# Changing a minibinder against a MarR family regulator

The target is a DNA-binding MarR family transcriptional regulator from Bacillota.

Target sequence: MEGFFQNYLRLYRSLITSLNELMSIYQLSYSLWQVIFYIKNYGPSTLVDISNYYNVEKPTITRRVHRLEELQFVVQIPGKDRREKIIQLTELGEQIYKECRTKITNLETNVMEGLSKEEQIITYQTLPKIQNNIMKREDSKSE

Starting binder: QSLDQFADELDDLLEQEAAFAAFNPELREEVRQLQRELYAIARPAGSGESEAQIRARLREIHRRAQRIMRRIDRAIERQ

Predicted structure:
Amino acid sequence: MEGFFQNYLRLYRSLITSLNELMSIYQLSYSLWQVIFYIKNYGPSTLVDISNYYNVEKPTITRRVHRLEELQFVVQIPGKDRREKIIQLTELGEQIYKECRTKITNLETNVMEGLSKEEQIITYQTLPKIQNNIMKREDSKSE
Amino acid sequence: QSLDQFADELDDLLEQEAAFAAFNPELREEVRQLQRELYAIARPAGSGESEAQIRARLREIHRRAQRIMRRIDRAIERQ
Repeated sequence: MEGFFQNYLRLYRSLITSLNELMSIYQLSYSLWQVIFYIKNYGPSTLVDISNYYNVEKPTITRRVHRLEELQFVVQIPGKDRREKIIQLTELGEQIYKECRTKITNLETNVMEGLSKEEQIITYQTLPKIQNNIMKREDSKSE
Repeated sequence: QSLDQFADELDDLLEQEAAFAAFNPELREEVRQLQRELYAIARPAGSGESEAQIRARLREIHRRAQRIMRRIDRAIERQ
């Protein structure tokens, strides 16, 4: 297989560049977007929840959340039964998510232009299989 | 370029490197160390450092991240 990882790296960098350009209007980056995306899809969350999901160390997630708070896209509220804080989207954060989601969806459509439905289905099915092969050794133990 | 924007761009770069370093424990740990250093620089106000000092530290992290990316690229090409 000629250059799979090299081709993947080129594709990934191109996608991240395009996503960052879309998000720059809102002072967002792809890494900041990931936090908003998580909270939108899984609801109010702790730093540990987000850290575990992305497999990113908690201090890094802490920085991203602080940046989002400065932008007023999230707030931290008291948890019910614990001292830890729950991170939640603000009304502005919800609006920004909706606008960014629309632009991202348009980009996804555009990058698939010219591919047959079969090619798109094969691509969509193959990438998660490759990801799973990468991650399988990390899940050797029961969760 | 604001310091916050520069730090956000470095955060994105290090996240990309972490994804590609997943198969190499030594590279993965080097990337995690840079992520920790970035966090220490971007901590809340009150650090006492000037904007120029912070920018110089961010540039140093950037140079080290670029060296890691070249090592990742070479490792991938040898596969």

Nothing here has been assayed: every structure and every effect on binding is a model's prediction.

## Design 1: E15->D and E77->A

The predicted binding verdict for E15->D with E77->A in the binder is an improvement. In helix 1, the shorter aspartate keeps the salt bridge to target R64. In helix 3, position 77 only grazes target Q6 before and after. Elsewhere, binder R32 gains a hydrogen bond to target N55 and binder Y39 settles against target R63. These additions may explain the gain, but neither change can be credited alone. Both carry forward in the incumbent, the best design so far.

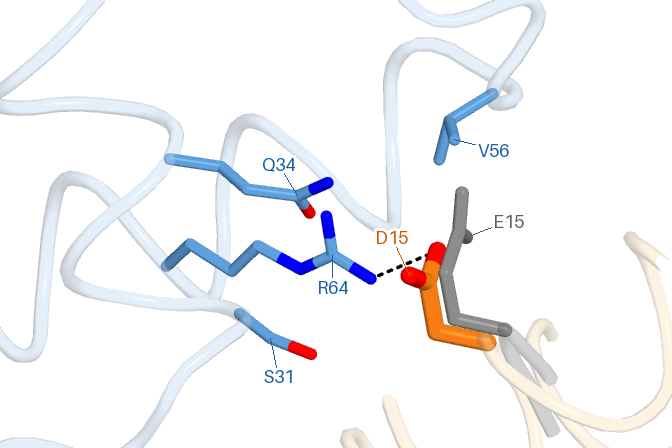
Binder E15->D near target S31, Q34, V56 and R64, with the old side chain gray, the new one orange and target residues blue. These views use one predicted model apiece and draw its polar contacts as dashes; the description keeps to bonds found in a majority of the models.

## Design 2: Q16->L

On this prediction, Q16->L would make binding weaker. The helix 1 glutamine lies against target Y12 and I16. Leucine might seem a natural partner for these hydrophobic neighbors, but it keeps only Y12, even as binder R32 gains a salt bridge to target E57. Glutamine's longer, unbranched shape may fit better, and it stays.

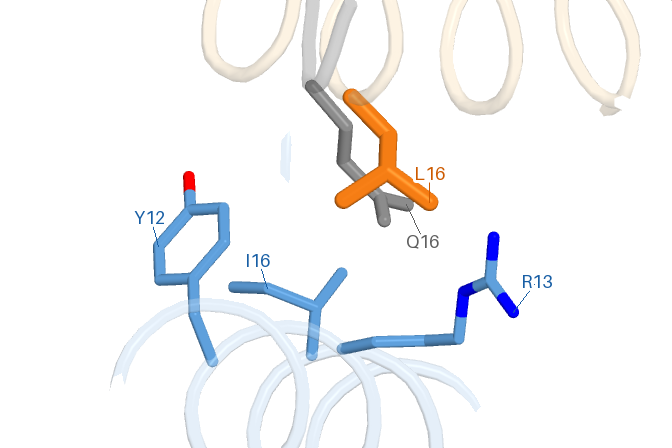
Binder Q16->L with target Y12, R13 and I16.

## Design 3: F23->N

After F23->N, the binder is expected to bind much more loosely. The loop phenylalanine rests on target F5, whereas the small, polar asparagine finds no lasting partner. Binder R32 also loses its hydrogen bond to target N55, although binder E17 gains a salt bridge to target R13. The cost may come from the lost ring contact or from the wider shift. The incumbent stands.

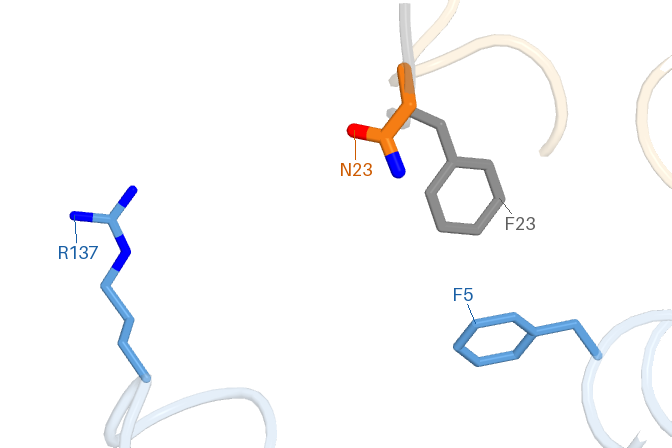
Binder F23->N with target F5 and R137.

## Design 4: F23->S and R32->Q

The affinity of the F23->S, R32->Q variant is estimated to be lower than the incumbent's. Serine also gives up target F5. In helix 2, arginine hydrogen-bonds to target N55 and lies along E57, while the shorter, neutral glutamine merely brushes E57. Either loss could matter, though the drop is smaller than with F23->N alone, which the contacts do not explain. Neither change is kept.

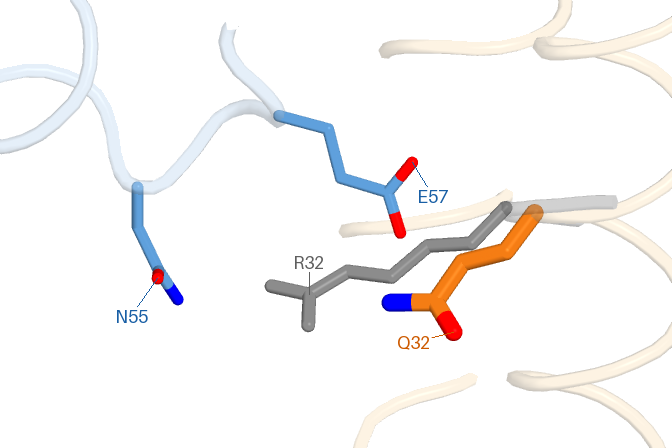
Binder R32->Q with target N55 and E57.

## Design 5: Q16->Y and F20->Y

With Q16->Y and F20->Y in the binder, the computed verdict is much worse binding. Tyrosine 16 touches target L9, Y12 and R13 but leaves I16. At position 20, phenylalanine contacts target Y8, L9 and Y12, while tyrosine retains only L9. Binder R32 trades its hydrogen bond to target N55 for a salt bridge to E57. Two tyrosines a helical turn apart may crowd each other on this patch. Both are discarded.

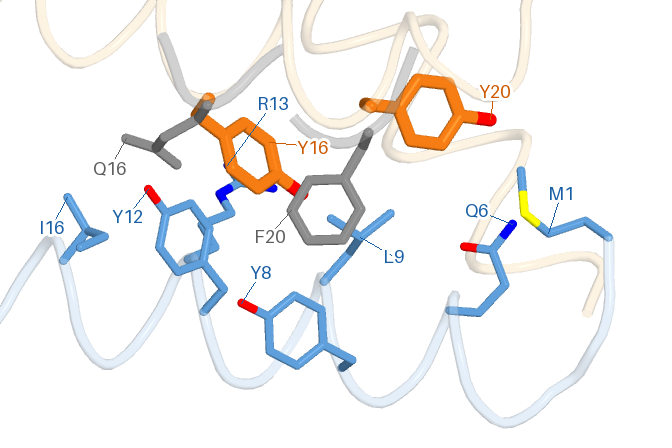
Binder Q16->Y and F20->Y with target residues including Y8, L9, Y12, R13 and I16.

## Design 6: D12->Q and R32->H

The model suggests that D12->Q with R32->H would weaken binding. In helix 1, aspartate hydrogen-bonds to target N20 and S31. Glutamine keeps the S31 bonds, including the one to its backbone, and leans on I16 and N20. Histidine 32 loses the bond to target N55 and scarcely reaches E57, and binder Y39 leaves target R63. Losing arginine's reach is a plausible cause, but it is not isolated. The incumbent remains.

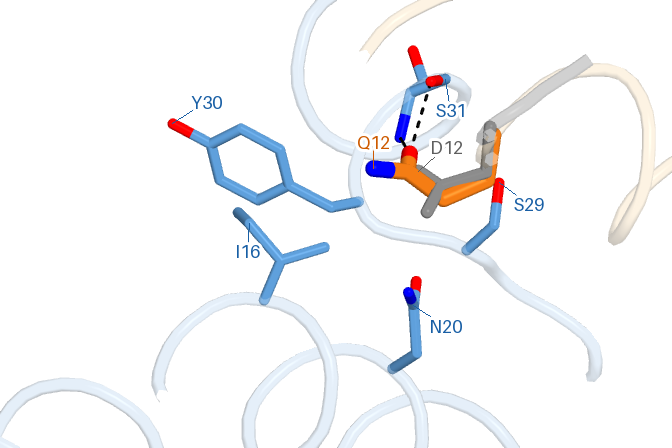
Binder D12->Q with target I16, N20, S29, Y30 and S31.

## Design 7: A42->L and D73->S

After A42->L and D73->S, binding is predicted to be far looser. In helix 2, leucine touches target R63 just as alanine does. In helix 3, serine reduces a salt bridge with target R13 to a neutral hydrogen bond. Binder E17 pairs with that arginine and binder D12 draws against target S31, without rescuing the design. Lost charge at 73 or excess bulk at 42 could be responsible, and both changes are dropped.

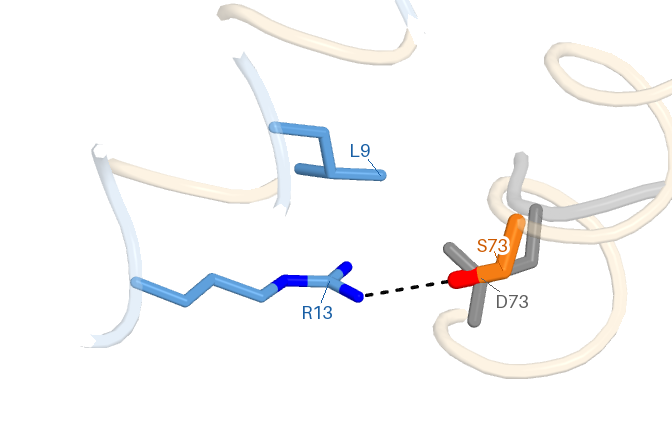
Binder D73->S with target L9 and R13.

## Design 8: A42->S

The A42->S variant has a higher estimated affinity than the incumbent. Serine preserves alanine's contact with target R63 and adds a hydrogen bond to it, while binder F23 gains contact with target I134. Because this change comes alone, it earns the credit. A hydroxyl probably suits the site by accepting a bond from arginine with little added bulk. This design becomes the incumbent.

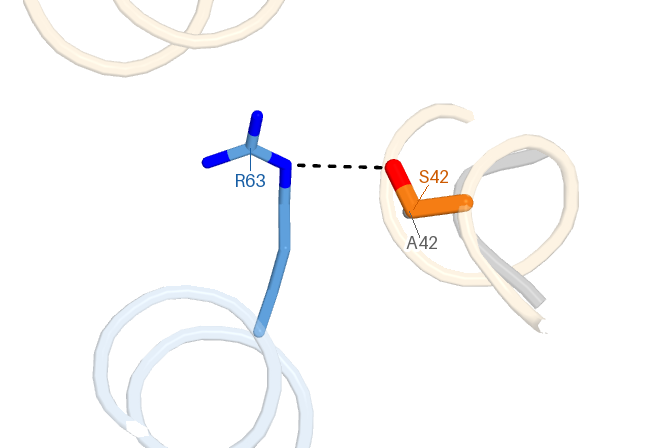
Binder A42->S with target R63.

## Design 9: D4->S

For D4->S in the binder, the predicted verdict is steady binding. Near the start of helix 1, aspartate forms a salt bridge with target R67 but also sits close to the negative E70. Serine still touches R67 and removes both attraction and repulsion, which may roughly cancel. The incumbent keeps D4.

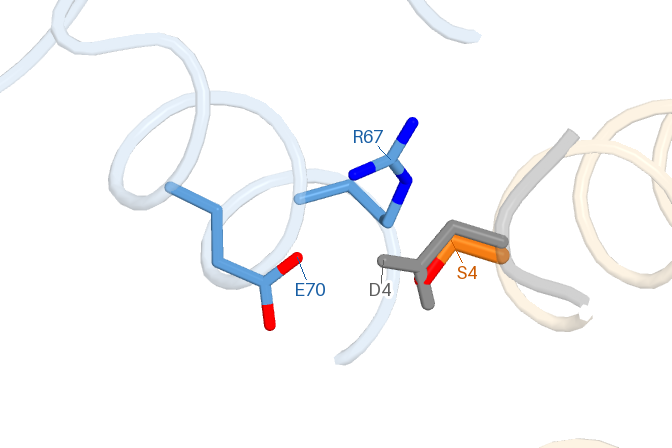
Binder D4->S with target R67 and E70.

## Design 10: L38->Q and R78->T

By this prediction, L38->Q with R78->T would make binding much weaker. Leucine and glutamine both lie against target R63 from helix 2. In helix 3, threonine loses only a faint contact with target E2, and the backbone of binder A7 gains a hydrogen bond to target R63. These contacts do not explain so large a drop. Both replacements favor helices less than the originals, so the binder's own fold might suffer. Neither is retained.

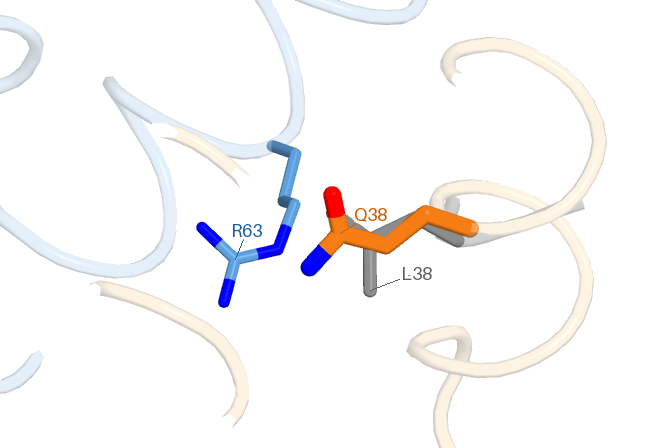
Binder L38->Q with target R63.

## Design 11: R36->A and M69->V

Following R36->A and M69->V, the binder is expected to hold far more loosely. Alanine removes helix 2's salt bridge to target E57, and the shorter valine in helix 3 hardly reaches target R13, where methionine rests. Binder R32 also loses hold of target E57 and the N55 backbone, and binder F23 leaves target I134. A new salt bridge from binder E17 to target R13 does not compensate. Loosening around the target's N55–E57 loop is a likely contributor, though the changes cannot be separated. The incumbent holds.

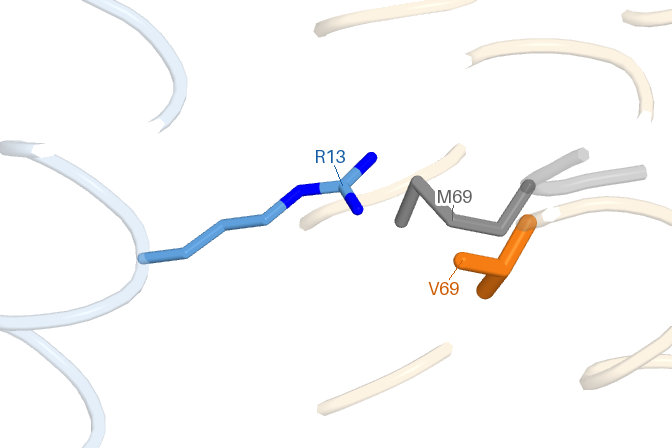
Binder M69->V with target R13.

## Design 12: F20->N and F23->L

The estimated affinity of the F20->N, F23->L variant is close to the incumbent's. Asparagine 20 keeps target L9 and Y12 but loses Y8. Leucine 23 has no stable partner, whereas phenylalanine in this incumbent touches target I134 and E138. Binder L38 and Y39 also leave target R63. The contacts do not explain this tolerance, but it suggests that neither ring is indispensable, and that lost contact alone may not account for F23->N. The incumbent is unchanged.

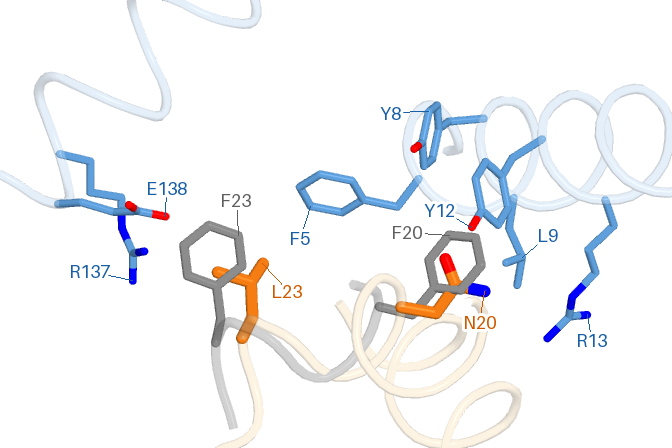
Binder F20->N and F23->L with target residues including Y8, L9, Y12 and E138.

## Design 13: Y39->Q and A77->E

The modelled verdict on Y39->Q with A77->E is sharply worsened binding. The helix 2 tyrosine spans target P59, T62 and R63, but glutamine covers only P59. The restored glutamate at 77 still just skims target Q6. Other contacts rearrange: binder A19 meets target Y12 as binder Q16 leaves it, and binder D4 loses its salt bridge to target R67. The missing ring is the likelier cause, though this pair cannot prove it. Both changes are set aside.

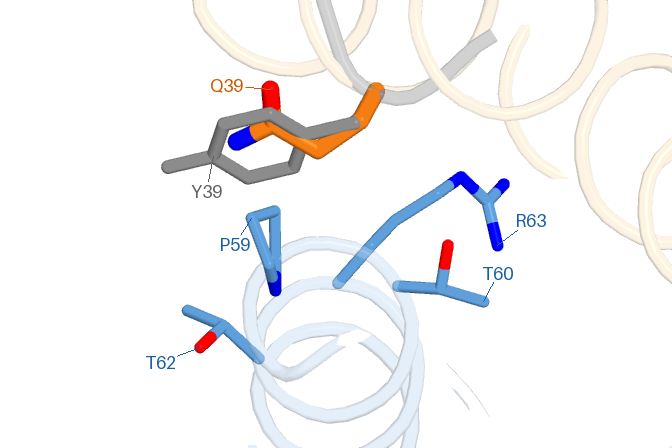
Binder Y39->Q with target P59, T60, T62 and R63.

## Design 14: Y39->D

On the model's prediction, Y39->D would weaken binding greatly. Aspartate abandons target P59, T62 and R63 to hydrogen-bond with T60 and its backbone. Among other shifts, binder Q16 loses target Y12 and binder R32 loses its bond to the target N55 backbone. This single change isolates position 39. Together with Y39->Q, it suggests that a smaller polar group cannot replace a broad ring lying across proline and its neighbors. Y39 stays.

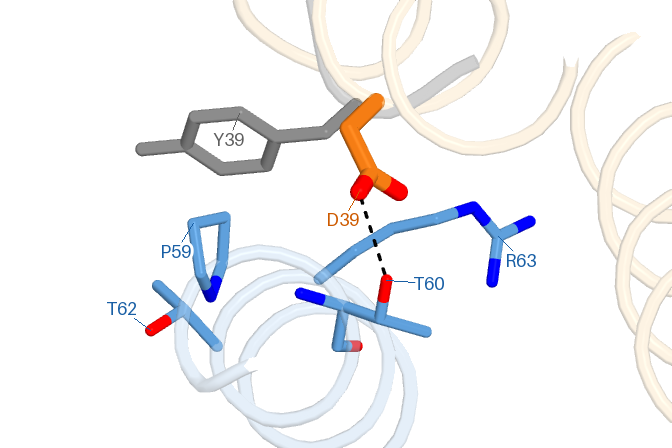
Binder Y39->D with target P59, T60, T62 and R63.

## Design 15: D12->A and F20->L

After D12->A and F20->L, the binder is predicted to bind more tightly. Alanine surrenders the hydrogen bonds to target N20 and S31, remaining only lightly in touch with them and S29. Leucine keeps target L9 and Y12 and exchanges Y8 for R13. Binder D15 now meets target S31, binder Q16 lies against target R13, and binder E17 forms a salt bridge with that arginine. Binder F23, Y39 and M69 lose contact with target I134, R63 and R13, respectively. Smaller side chains may let helix 1 seat better, but neither change is tested alone. Both enter the new incumbent.

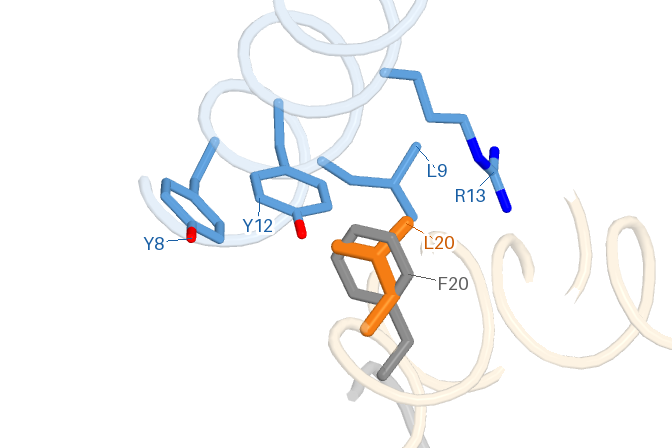
Binder F20->L with target Y8, L9, Y12 and R13.

## Design 16: A7->P and R32->K

The A7->P, R32->K variant's affinity is estimated to be far below the incumbent's. Position 7 goes from grazing target R63 to a backbone hydrogen bond with it, but proline can distort helix 1, and binder D4 loses target R67 entirely. Lysine 32 keeps the positive charge yet loses the bonds to target N55 and most contact with E57, perhaps for lack of arginine's branched head. Either change could be costly, and neither is adopted.

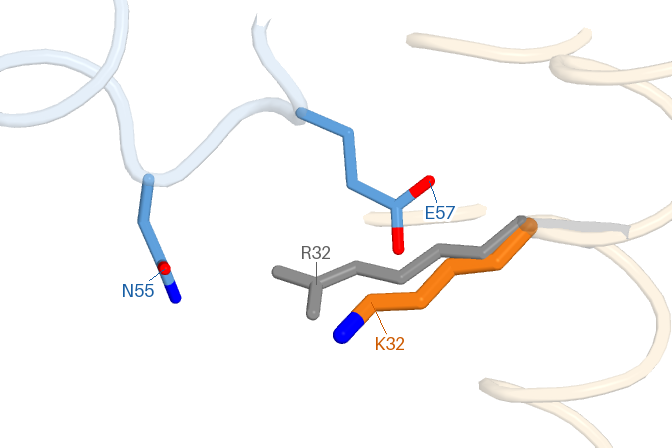
Binder R32->K with target N55 and E57.

## Design 17: D8->T and A12->M

For D8->T with A12->M, the predicted verdict is far worse binding, and the model cannot place the binder reliably. The new contacts are therefore unknown. Threonine removes the helix 1 charge that pairs with target R63 and R67, while methionine adds bulk beside target N20, S29 and S31. Either might unsettle the complex, so the incumbent is retained.

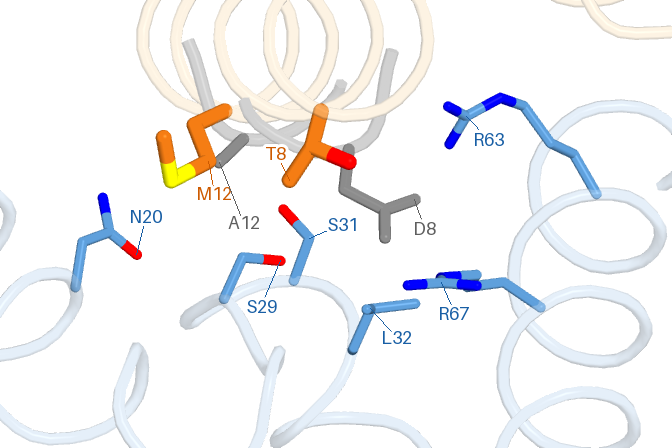
Binder D8->T and A12->M with target N20, S29, S31, L32, R63 and R67.

## The resulting binder

Design 15 is the best overall, carrying D12->A, E15->D, F20->L, A42->S and E77->A. Its interface is modelled with confidence, and its predicted binding is far better than the starting binder's.

Final binder: QSLDQFADELDALLDQEAALAAFNPELREEVRQLQRELYAISRPAGSGESEAQIRARLREIHRRAQRIMRRIDRAIARQ

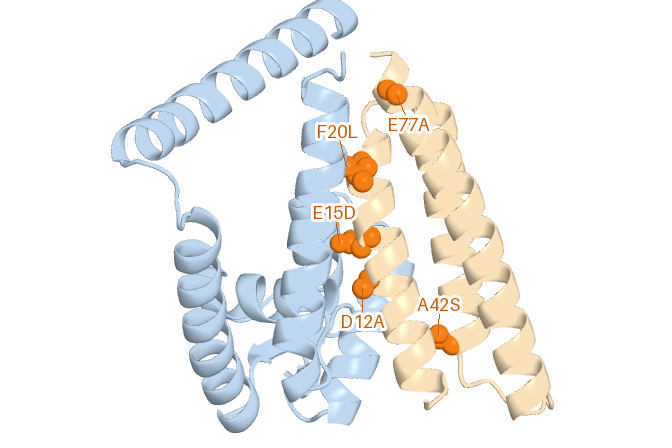
The final complex, with the target pale blue, the binder pale orange and side chains that differ from the start as orange spheres.

## What this target wants from a binder

The predictions favor acidic side chains facing the target's arginines. Binder D8, D11 and D15 engage target R63, R64 and R67, while binder E17 and D73 pair with target R13, although these charges are not tested individually. The charge at binder position 4, close to target E70, appears optional.

On binder helix 2, they favor tyrosine at 39 across target P59 and T62, and a small hydrogen-bonding serine at 42 beside target R63. Binder L38 against that same arginine, and binder R32 and R36 at the target's N55–E57 loop, also look worth keeping, though the evidence comes from paired changes.

Along binder helix 1, the favored combination is alanine at 12, glutamine at 16 and leucine at 20, the last against target L9, Y12 and R13. The predictions disfavor leucine at 16, asparagine at 23 and small polar residues at 39. Less certainly, they warn against tyrosines at both 16 and 20, proline in helix 1, long side chains at 12, and removing the binder's charges at 8, 36 or 73.